User: My starting design is an antibody Fv against a NUDIX domain-containing protein from Frankiaceae.

Design: VH: QVQLTESGPGLVAPSQSLSITCTVSGFSLTDYHVHWVRQPPGKGLEWLVVIEDDGNTHYNSALKSRLSISKDNSKSQVFLKMNSLQTDDTAMYYCARENPQFYWGQGTTLTVSS VL: DIELTQSPATLSVTPGDSVSLSCRASQSVQIPFHWYQQKSHESPRLLIKYYTVLDSGIPSRFSGSGSGTDFTLSINSVETEDFGMYFCQQAQDFPITFGGGTKLEIK

Target: MFLLRWPASEARWVLELVRRPGEARWTLPGGHVKPDENPAQAVLRTVREETGYSAVLVAPPHQVPVPAGFGIGRQKAIQVPWWIVQEPVAGDRQPGPHIHVDYLYVGLIDVGCPVTRTGPRPVFRWVGVDDLPGLDLLDGTRLLATDILDRAAAGHLVPRPARSGRRDEPDPGRRPASRP

In silico complex, binder last:
């Protein structure tokens, strides 16, 4: 997730980067999608687990509006990501390459508490557009982060309106297997 | 869990100084900004000052000559001082945590009268 | 400074009515714009963040809209627990400023 903040003291948009234990490169906060959740749920959960922050998702430009009444039935629209990218994972002991599909969301920081961790902790940094050239980042991440911060500065971000307050609720049709 | 509690003198004479303490729990002052906001009886909210997680400060320019903010991170306390009190400084005084919206304390009443 | 002007100052309604509260900014406010509710003898409570997004636990009868300089808080079918003061806030520029408030009272 590109997790955004507007600190009034700096009068500029910033986003949070993470450097995980044992890694030199800065990356985006986030994590993997679980079998019983959608990508929007996954990104909100994993960002909260890693950073302690909740976020309000921002719709990508020109997102097609869901027609009125769509949510009455069994189907529910989820927030679409800004980008869906694929990257090859270096083959380890498996034959052939593995492909990871990343769902890239933009969010505005909400409220949260820092997560207490045992053992090595990630390092977090809030960065503005002028900080990006000096950081050890993947070129693709730098390009997209720059685009997001430029759009934010131009006033082109639109927060997702809350209609029912149900965007964060888990799928009610799932029950985890109980295990003592 | 997140809690902010203001404590102050309650009643002060004009021309004296105010000292109010905000004691916080459930979060670290090194991670969040803390603001002071006041509300005169039956009136709106007036922002006074912020102390940032790194100790940097920003004051409402209309009151800057009379205000001072500091904190003690190890004691989880934020201190507001205001000099040269007048009767129109009578208000409820709140501290609030920013991230990025305000989470408000209970407030403490200050009455300035002779 | 960004001044916020709320109207009306007082709104007297019967439970079940739908109402709209206005907040006008003296300069454009992009995203750091929020609404707070303050009930009698209580501290303010966050109601709507980023002018459109309900905070967790806020009933769906509340909604926010607007852009630029004109922002609206709407309450569909007012309930007795909704009366109190409502404040808008901008957090874009220092000094952080609030609207003068709208008092929602039950007729």
């Amino acid at each position: 997730m590109f997790l955004l903040r507007w600190p009034a003291s700096e009068a500029r948009w910033v986003l949070e980067l993470v450097r995980r234990p044992g890694e030199a490169r800065w990356t985006l906060p986030g994590g993997h999608v679980k079998p019983d959740e959608n990508p929007a749920q996954a990104v909100l959960r994993t960002v909260r687990e890693e950073t302690g922050y909740s976020a309000v998702l921002v719709a990508p430009p020109h997102q097609v509006p869901v027609p009125a009444g769509f949510g009455i039935g069994r189907q529910k629209a989820i927030q679409v990501p800004w980008w869906i990218v694929q990257e090859p994972v270096a083959g380890d002991r498996q034959p052939g390459p593995h492909i990871h599909v990343d769902y890239l969301y933009v969010g505005l920081i909400d409220v949260g508490c820092p997560v207490t961790r045992t053992g090595p902790r990630p390092v977090f940094r809030w960065v503005g557009v002028d900080d990006l050239p000096g950081l050890d980042l993947l070129d693709g991440t730098r390009l997209l982060a720059t685009d997001i911060l430029d759009r934010a500065a131009a006033g082109h971000l639109v927060p997702r309106p809350a209609r029912s307050g149900r965007r964060d609720e888990p799928d009610p049709g799932r029950r985890p297997a109980s295990r003592p | 869990q997140v809690q902010l509690t203001e404590s102050g003198p309650g009643l002060v004479a004009p021309s004296q100084s105010l000292s109010i303490t905000c004691t916080v729990s459930g979060f670290s002052l090194t991670d969040y900004h803390v603001h002071w906001v006041r509300q005169p009886p039956g009136k709106g909210l007036e922002w006074l000052v912020v102390i940032e997680d790194d100790g940097n400060t920003h004051y409402n320019s209309a009151l800057k000559s009379r205000l001072s903010i500091s904190k003690d991170n190890s004691k989880s306390q934020v201190f507001l001082k205001m000099n040269s009190l007048q009767t129109d400084d009578t208000a409820m005084y709140y501290c609030a945590r920013e991230n990025p919206q305000f989470y408000w304390g209970q407030g403490t009443t200050l009455t300035v009268s002779s | 400074d960004i001044e916020l002007t709320q109207s009306p100052a007082t709104l007297s309604v019967t439970p079940g009515d739908s109402v709209s509260l206005s907040c006008r900014a003296s300069q454009s406010v992009q995203i750091p714009f929020h609404w707070y509710q303050q009930k009698s003898h209580e501290s303010p409570r966050l109601l709507i963040k980023y002018y459109t997004v309900l905070d967790s636990g806020i009933p769906s009868r509340f909604s926010g809209s607007g852009s630029g300089t004109d922002f609206t808080l709407s309450i569909n079918s007012v309930e007795t627990e909704d009366f109190g003061m409502y404040f808008c806030q901008q957090a874009q520029d220092f000094p952080i400023t609030f609207g003068g408030g709208t008092k929602l009272e039950i007729k």

How does it sit?

Reply: The light chain covers target Trp6, Trp13, Leu108 and Pro159, and L:Lys49 forms a salt bridge with Asp110. The heavy chain meets Ser9, Tyr53 and the stretch around Ile109. H: and L: mark the antibody's chains, each numbered sequentially; unprefixed residues are the target's. All structures and binding effects here are computed, not measured.

User: What does L:p.Gln92Phe do?

Reply: This CDR-L3 glutamine rests against Trp6 and hydrogen-bonds to it through its own backbone. Predicted affinity rises, making the mutant the incumbent, the design to build on. Phenylalanine keeps both interactions, the pose shifts, and L:Gln30 gains a hydrogen bond to Trp13. An aromatic ring probably suits the indole of Trp6 better than an amide.

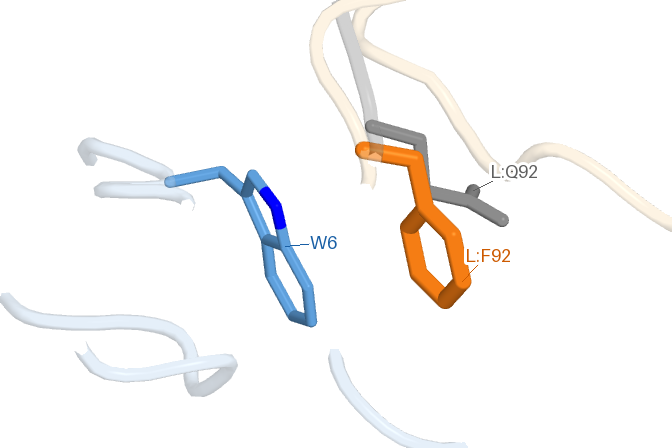
L:p.Gln92Phe beside Trp6, with the old side chain gray, the new one orange and target residues blue. Only one of the repeated predictions is pictured each time, with dashes for its possible hydrogen bonds; the discussion ignores those that don't recur across predictions.

User: And L:p.Pro32Leu?

Reply: The CDR-L1 proline touches Trp6. The substitution is predicted to boost binding and is kept. Leucine reaches both Trp6 and Trp13, plausibly filling hydrophobic space between them. Elsewhere, L:Ile31 and L:Thr52 gain contact with Pro159 and H:Asn99 hydrogen-bonds to Tyr53, while L:Gln30 loses a bond to the Ala153 backbone.

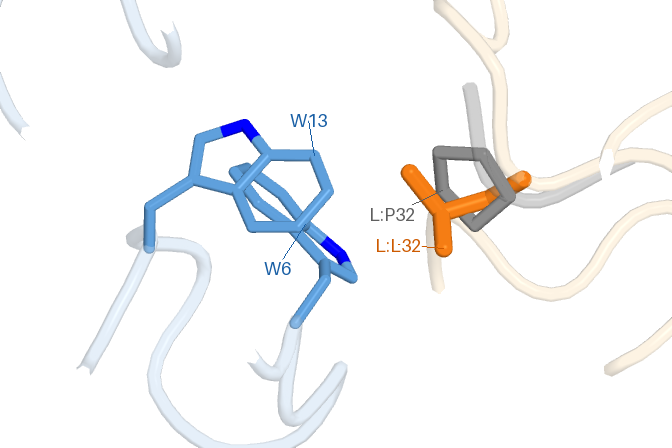
L:p.Pro32Leu with Trp6 and Trp13.

User: What about L:p.Asp55Leu?

Reply: This CDR-L2 aspartate lies near the like-charged Asp110. Predicted affinity falls sharply, so the incumbent stays. Removing a repulsion sounds helpful, but the mutant has no reliable pose, leaving no contacts to explain the loss.

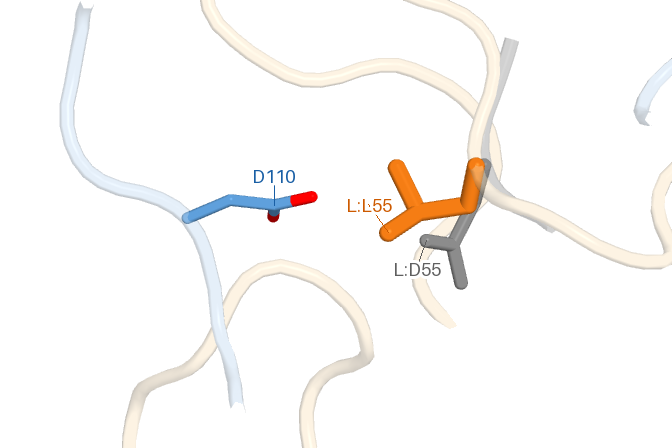
L:p.Asp55Leu laid onto the earlier design's pose, near Asp110.

User: How does H:p.Arg97Ala fare?

Reply: The CDR-H3 arginine only grazes Val111. The result is a predicted loss, and arginine stays. Alanine makes no lasting contact, the H:Asn99 bond to Tyr53 disappears, and L:Thr52 trades packing on Pro159 for a bond to its backbone. Arginine may support the loop's shape.

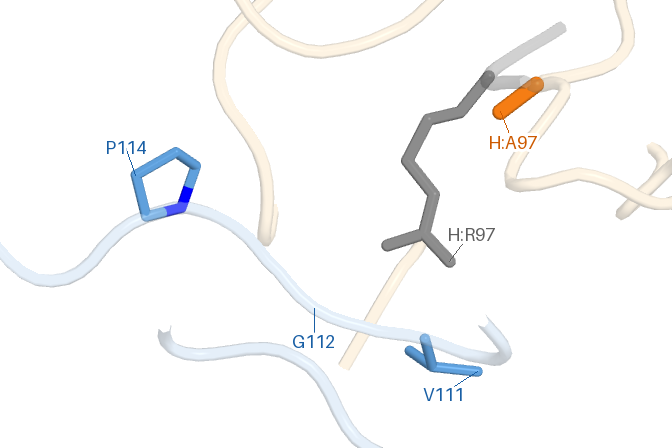
H:p.Arg97Ala with Val111, Gly112 and Pro114.

User: And H:p.Asn99Gly with H:p.Pro100Ala?

Reply: In CDR-H3, the asparagine leans on and hydrogen-bonds to Tyr53, while the proline lies against Ile109 and Asp110. Predicted affinity holds level, and neither is adopted. In a shifted pose, glycine brushes Ile109 and Asp110 and alanine keeps proline's contacts, suggesting that the Tyr53 bond is dispensable.

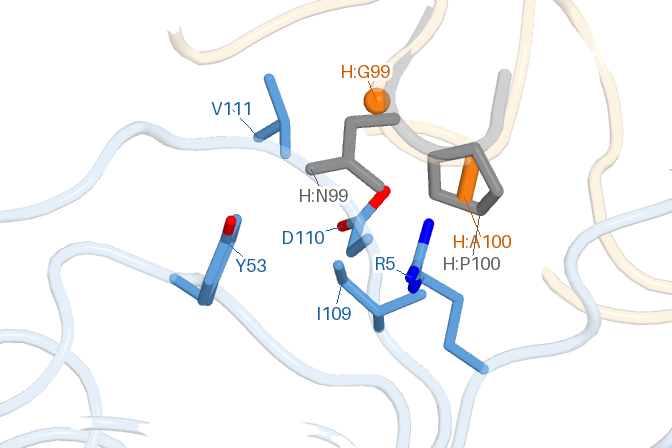
H:p.Asn99Gly and H:p.Pro100Ala with Tyr53, Ile109 and Asp110.

User: What happens with L:p.Phe92Tyr?

Reply: Phenylalanine holds Trp6 through packing and a backbone hydrogen bond. Predicted binding is about the same, so it remains. Tyrosine preserves both despite a pose shift; its hydroxyl apparently adds little.

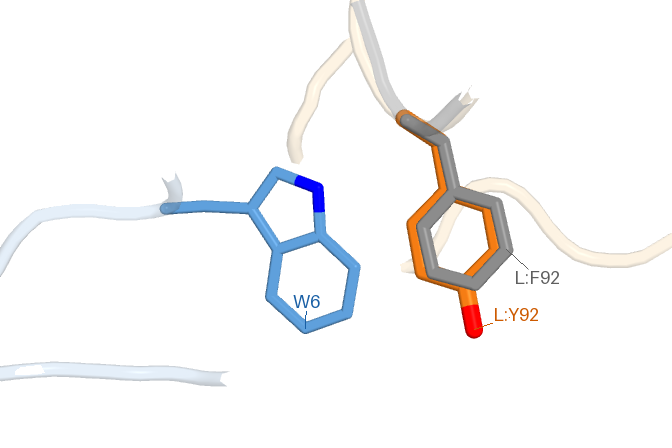
L:p.Phe92Tyr beside Trp6.

User: And L:p.Ser56Tyr with L:p.Phe94Ile?

Reply: The CDR-L2 serine has no stable contact; the CDR-L3 phenylalanine covers Ala8 and Ser9. The pair brings a predicted gain and joins the incumbent. Tyrosine reaches Pro172, and isoleucine still covers Ala8 and Ser9. H:His33 gains a hydrogen bond to Arg5 and L:Tyr50 meets Val56, while H:Asn99 loses its Tyr53 bond. Aromatic rings pack well against proline, which may help, but neither substitution can be credited alone.

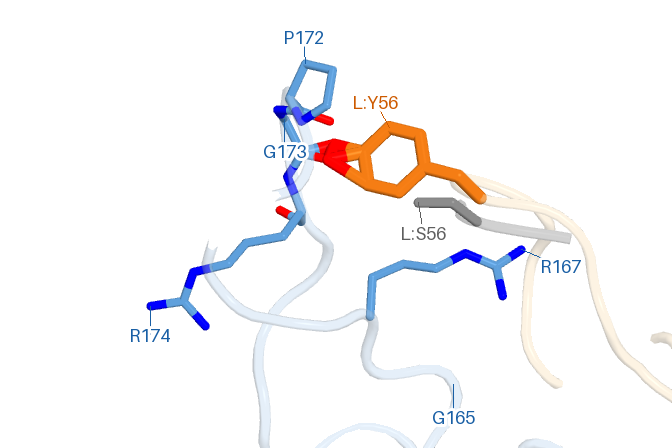
L:p.Ser56Tyr with Arg167, Pro172 and Arg174.

User: What of H:p.His33Tyr with H:p.Glu52Leu?

Reply: The CDR-H1 histidine hydrogen-bonds to Arg5, and the CDR-H2 glutamate to Ser9. Predicted affinity hardly moves, so the incumbent stands. Tyrosine lies along Arg5 and bonds to it and Glu10, leucine barely reaches Ser9, and L:Gln30 meets Gly155. Gains and losses may cancel.

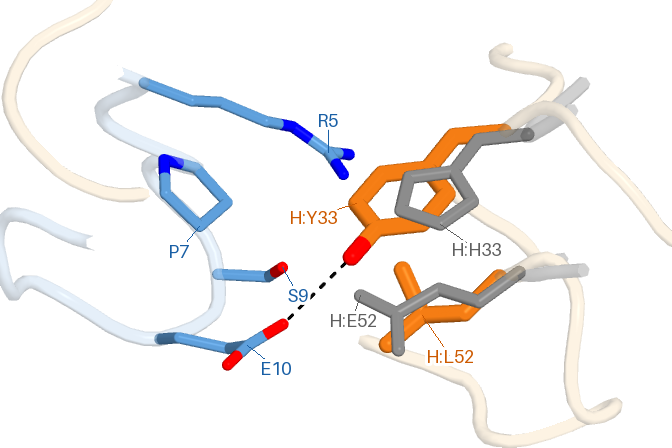
H:p.His33Tyr and H:p.Glu52Leu with Arg5, Ser9 and Glu10.

User: And H:p.Pro100Ala with L:p.Asp93Ser?

Reply: The proline contacts Ile109 and Asp110; the CDR-L3 aspartate skims Ala8. The pair is predicted to be neutral and is dropped. Alanine retains only Ile109, serine still skims Ala8, and L:Lys49 picks up Val56. Neither original side chain seems essential.

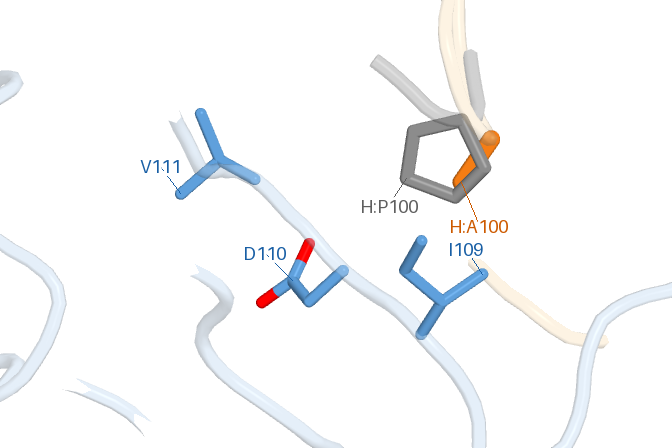
H:p.Pro100Ala with Ile109, Asp110 and Val111.

User: How about H:p.His33Tyr with H:p.Pro100Ala?

Reply: Histidine bonds to Arg5, and proline sits on Ile109 and Asp110. Predicted binding stays comparable, and neither is kept. Tyrosine maintains the Arg5 bond and alanine the Ile109 contact, which may suffice.

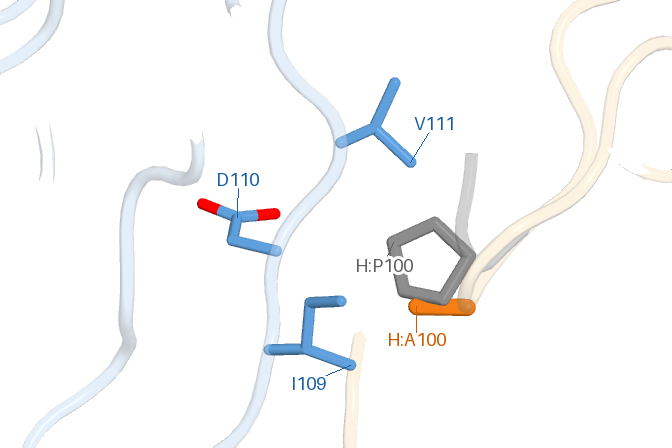
H:p.Pro100Ala beside Ile109 and Asp110.

User: And H:p.Glu52Leu with H:p.Pro100Ala?

Reply: Glutamate bonds to Ser9, while proline meets Ile109 and Asp110. With no clear predicted change, the incumbent remains. Leucine only brushes Ser9 and alanine rests on Ile109, so the Ser9 bond appears to contribute little.

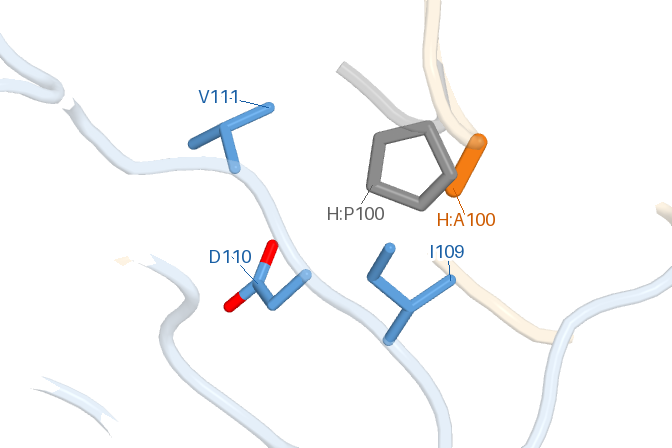
H:p.Pro100Ala near Ile109, Asp110 and Val111.

User: What does H:p.His33Tyr do alone?

Reply: It replaces the histidine bonded to Arg5. Predicted affinity is essentially unchanged, and histidine stays. Here tyrosine merely grazes Arg5, Pro7 and Glu10. Since the Arg5 bond comes and goes among similarly performing mutants, it is probably minor.

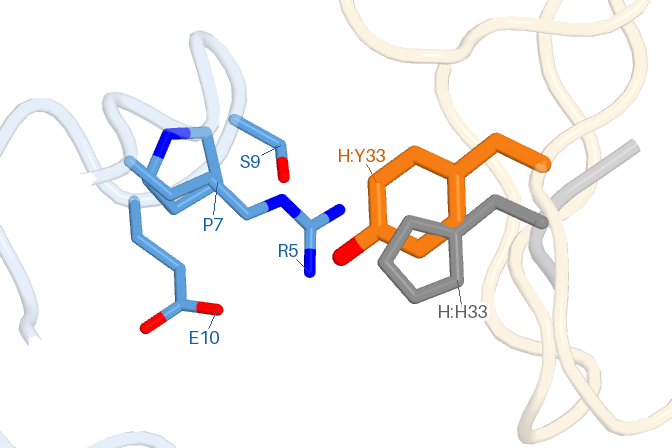
H:p.His33Tyr with Arg5, Pro7 and Glu10.

User: And L:p.Leu32Trp?

Reply: Leucine nestles against Trp6 and Trp13. The substitution is predicted to diminish binding greatly and is discarded. No dependable pose emerges; the indole may be too bulky for this space.

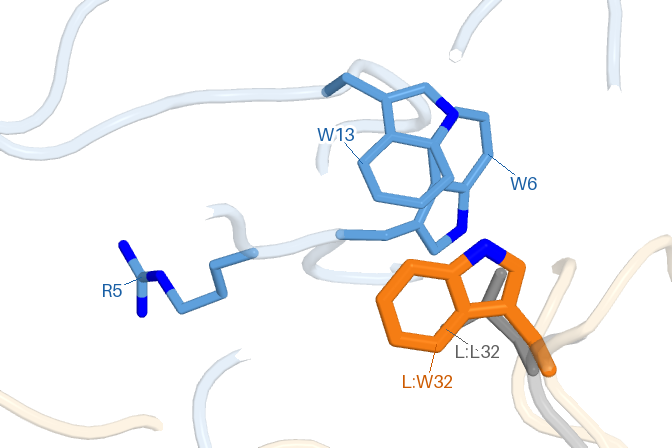
L:p.Leu32Trp with Arg5, Trp6 and Trp13.

User: What about L:p.Ala91Thr?

Reply: This CDR-L3 alanine lightly touches Trp6 and Ala8. Predicted binding holds steady, and alanine is retained. Threonine touches them just as lightly. H:Tyr32 meets Tyr53, H:Gln101 hydrogen-bonds to Asp110 and L:Asp55 forms a salt bridge with Arg174, perhaps offset by H:Pro100 leaving Ile109 and Asp110.

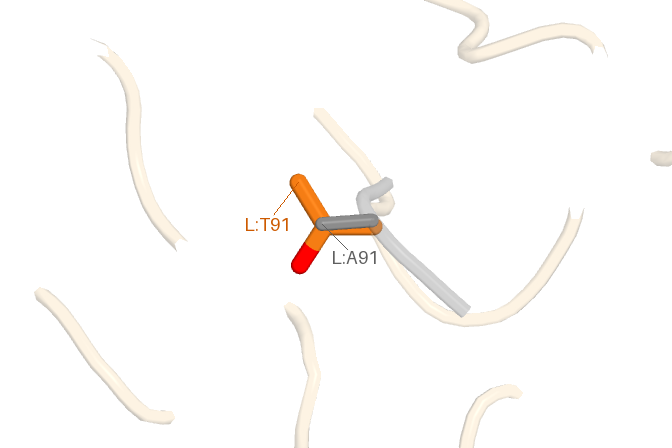
L:p.Ala91Thr, with no target residue close enough to draw.

User: How does L:p.Leu32Tyr fare?

Reply: Again the starting point is leucine against Trp6 and Trp13. A large predicted loss follows, so leucine stays. Tyrosine touches both tryptophans, but L:Gln30 loses its Trp13 bond, H:Pro100 leaves Asp110, and H:Glu52 nears the like-charged Glu10. Despite new contacts elsewhere with Tyr53 and Ser164, the larger ring probably distorts the fit.

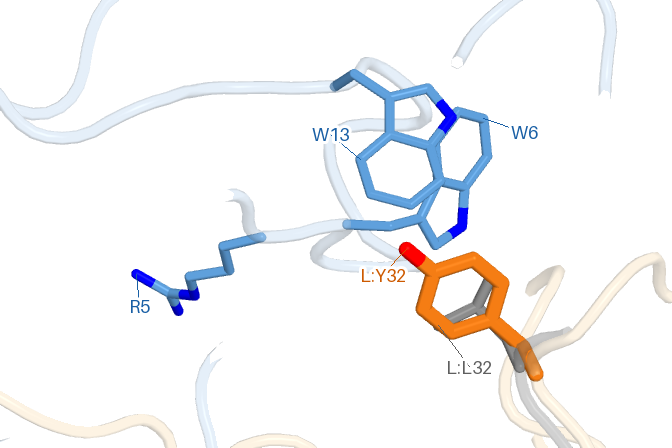
L:p.Leu32Tyr with Arg5, Trp6 and Trp13.

User: And H:p.Pro100Ala alone?

Reply: Proline rests on Ile109 and Asp110. Predicted affinity is much the same, leaving the incumbent in place. Alanine keeps only Ile109, suggesting that proline's ring is optional.

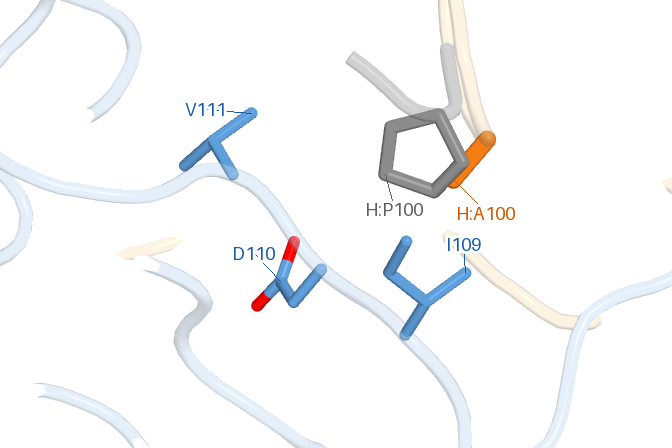
H:p.Pro100Ala alongside Ile109, Asp110 and Val111.

User: Which design is best overall?

Reply: The one carrying L:p.Pro32Leu, L:p.Ser56Tyr, L:p.Gln92Phe and L:p.Phe94Ile. It shows a large predicted gain over the start, with a confidently modelled interface.

Its sequence: VH: QVQLTESGPGLVAPSQSLSITCTVSGFSLTDYHVHWVRQPPGKGLEWLVVIEDDGNTHYNSALKSRLSISKDNSKSQVFLKMNSLQTDDTAMYYCARENPQFYWGQGTTLTVSS VL: DIELTQSPATLSVTPGDSVSLSCRASQSVQILFHWYQQKSHESPRLLIKYYTVLDYGIPSRFSGSGSGTDFTLSINSVETEDFGMYFCQQAFDIPITFGGGTKLEIK

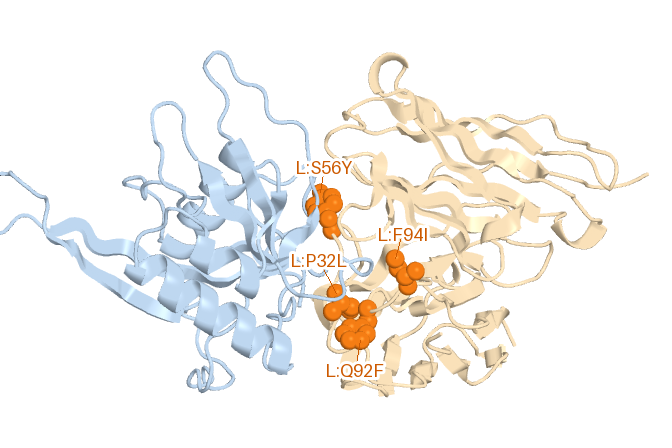
The final complex, with the target pale blue, the binder pale orange and side chains that differ from the start as orange spheres.

User: What does this target want from a binder?

Reply: The predictions favor well-fitted hydrophobic packing around Trp6 and Trp13: phenylalanine or tyrosine at L:92, and leucine at L:32. They also favor, as a pair, tyrosine at L:56 against Pro172 and isoleucine at L:94 over Ala8 and Ser9. L:Ile31 and L:Tyr50 cover Leu108 and Pro159, and L:Lys49 pairs with Asp110, though no mutant tests them.

The substitutions tried at H:33, H:52, H:99, H:100, L:91 and L:93 make little predicted difference. The ones to avoid, by these predictions, are bulky aromatics at L:32, leucine in place of L:Asp55 and alanine in place of H:Arg97, even though those charged residues look expendable from their contacts.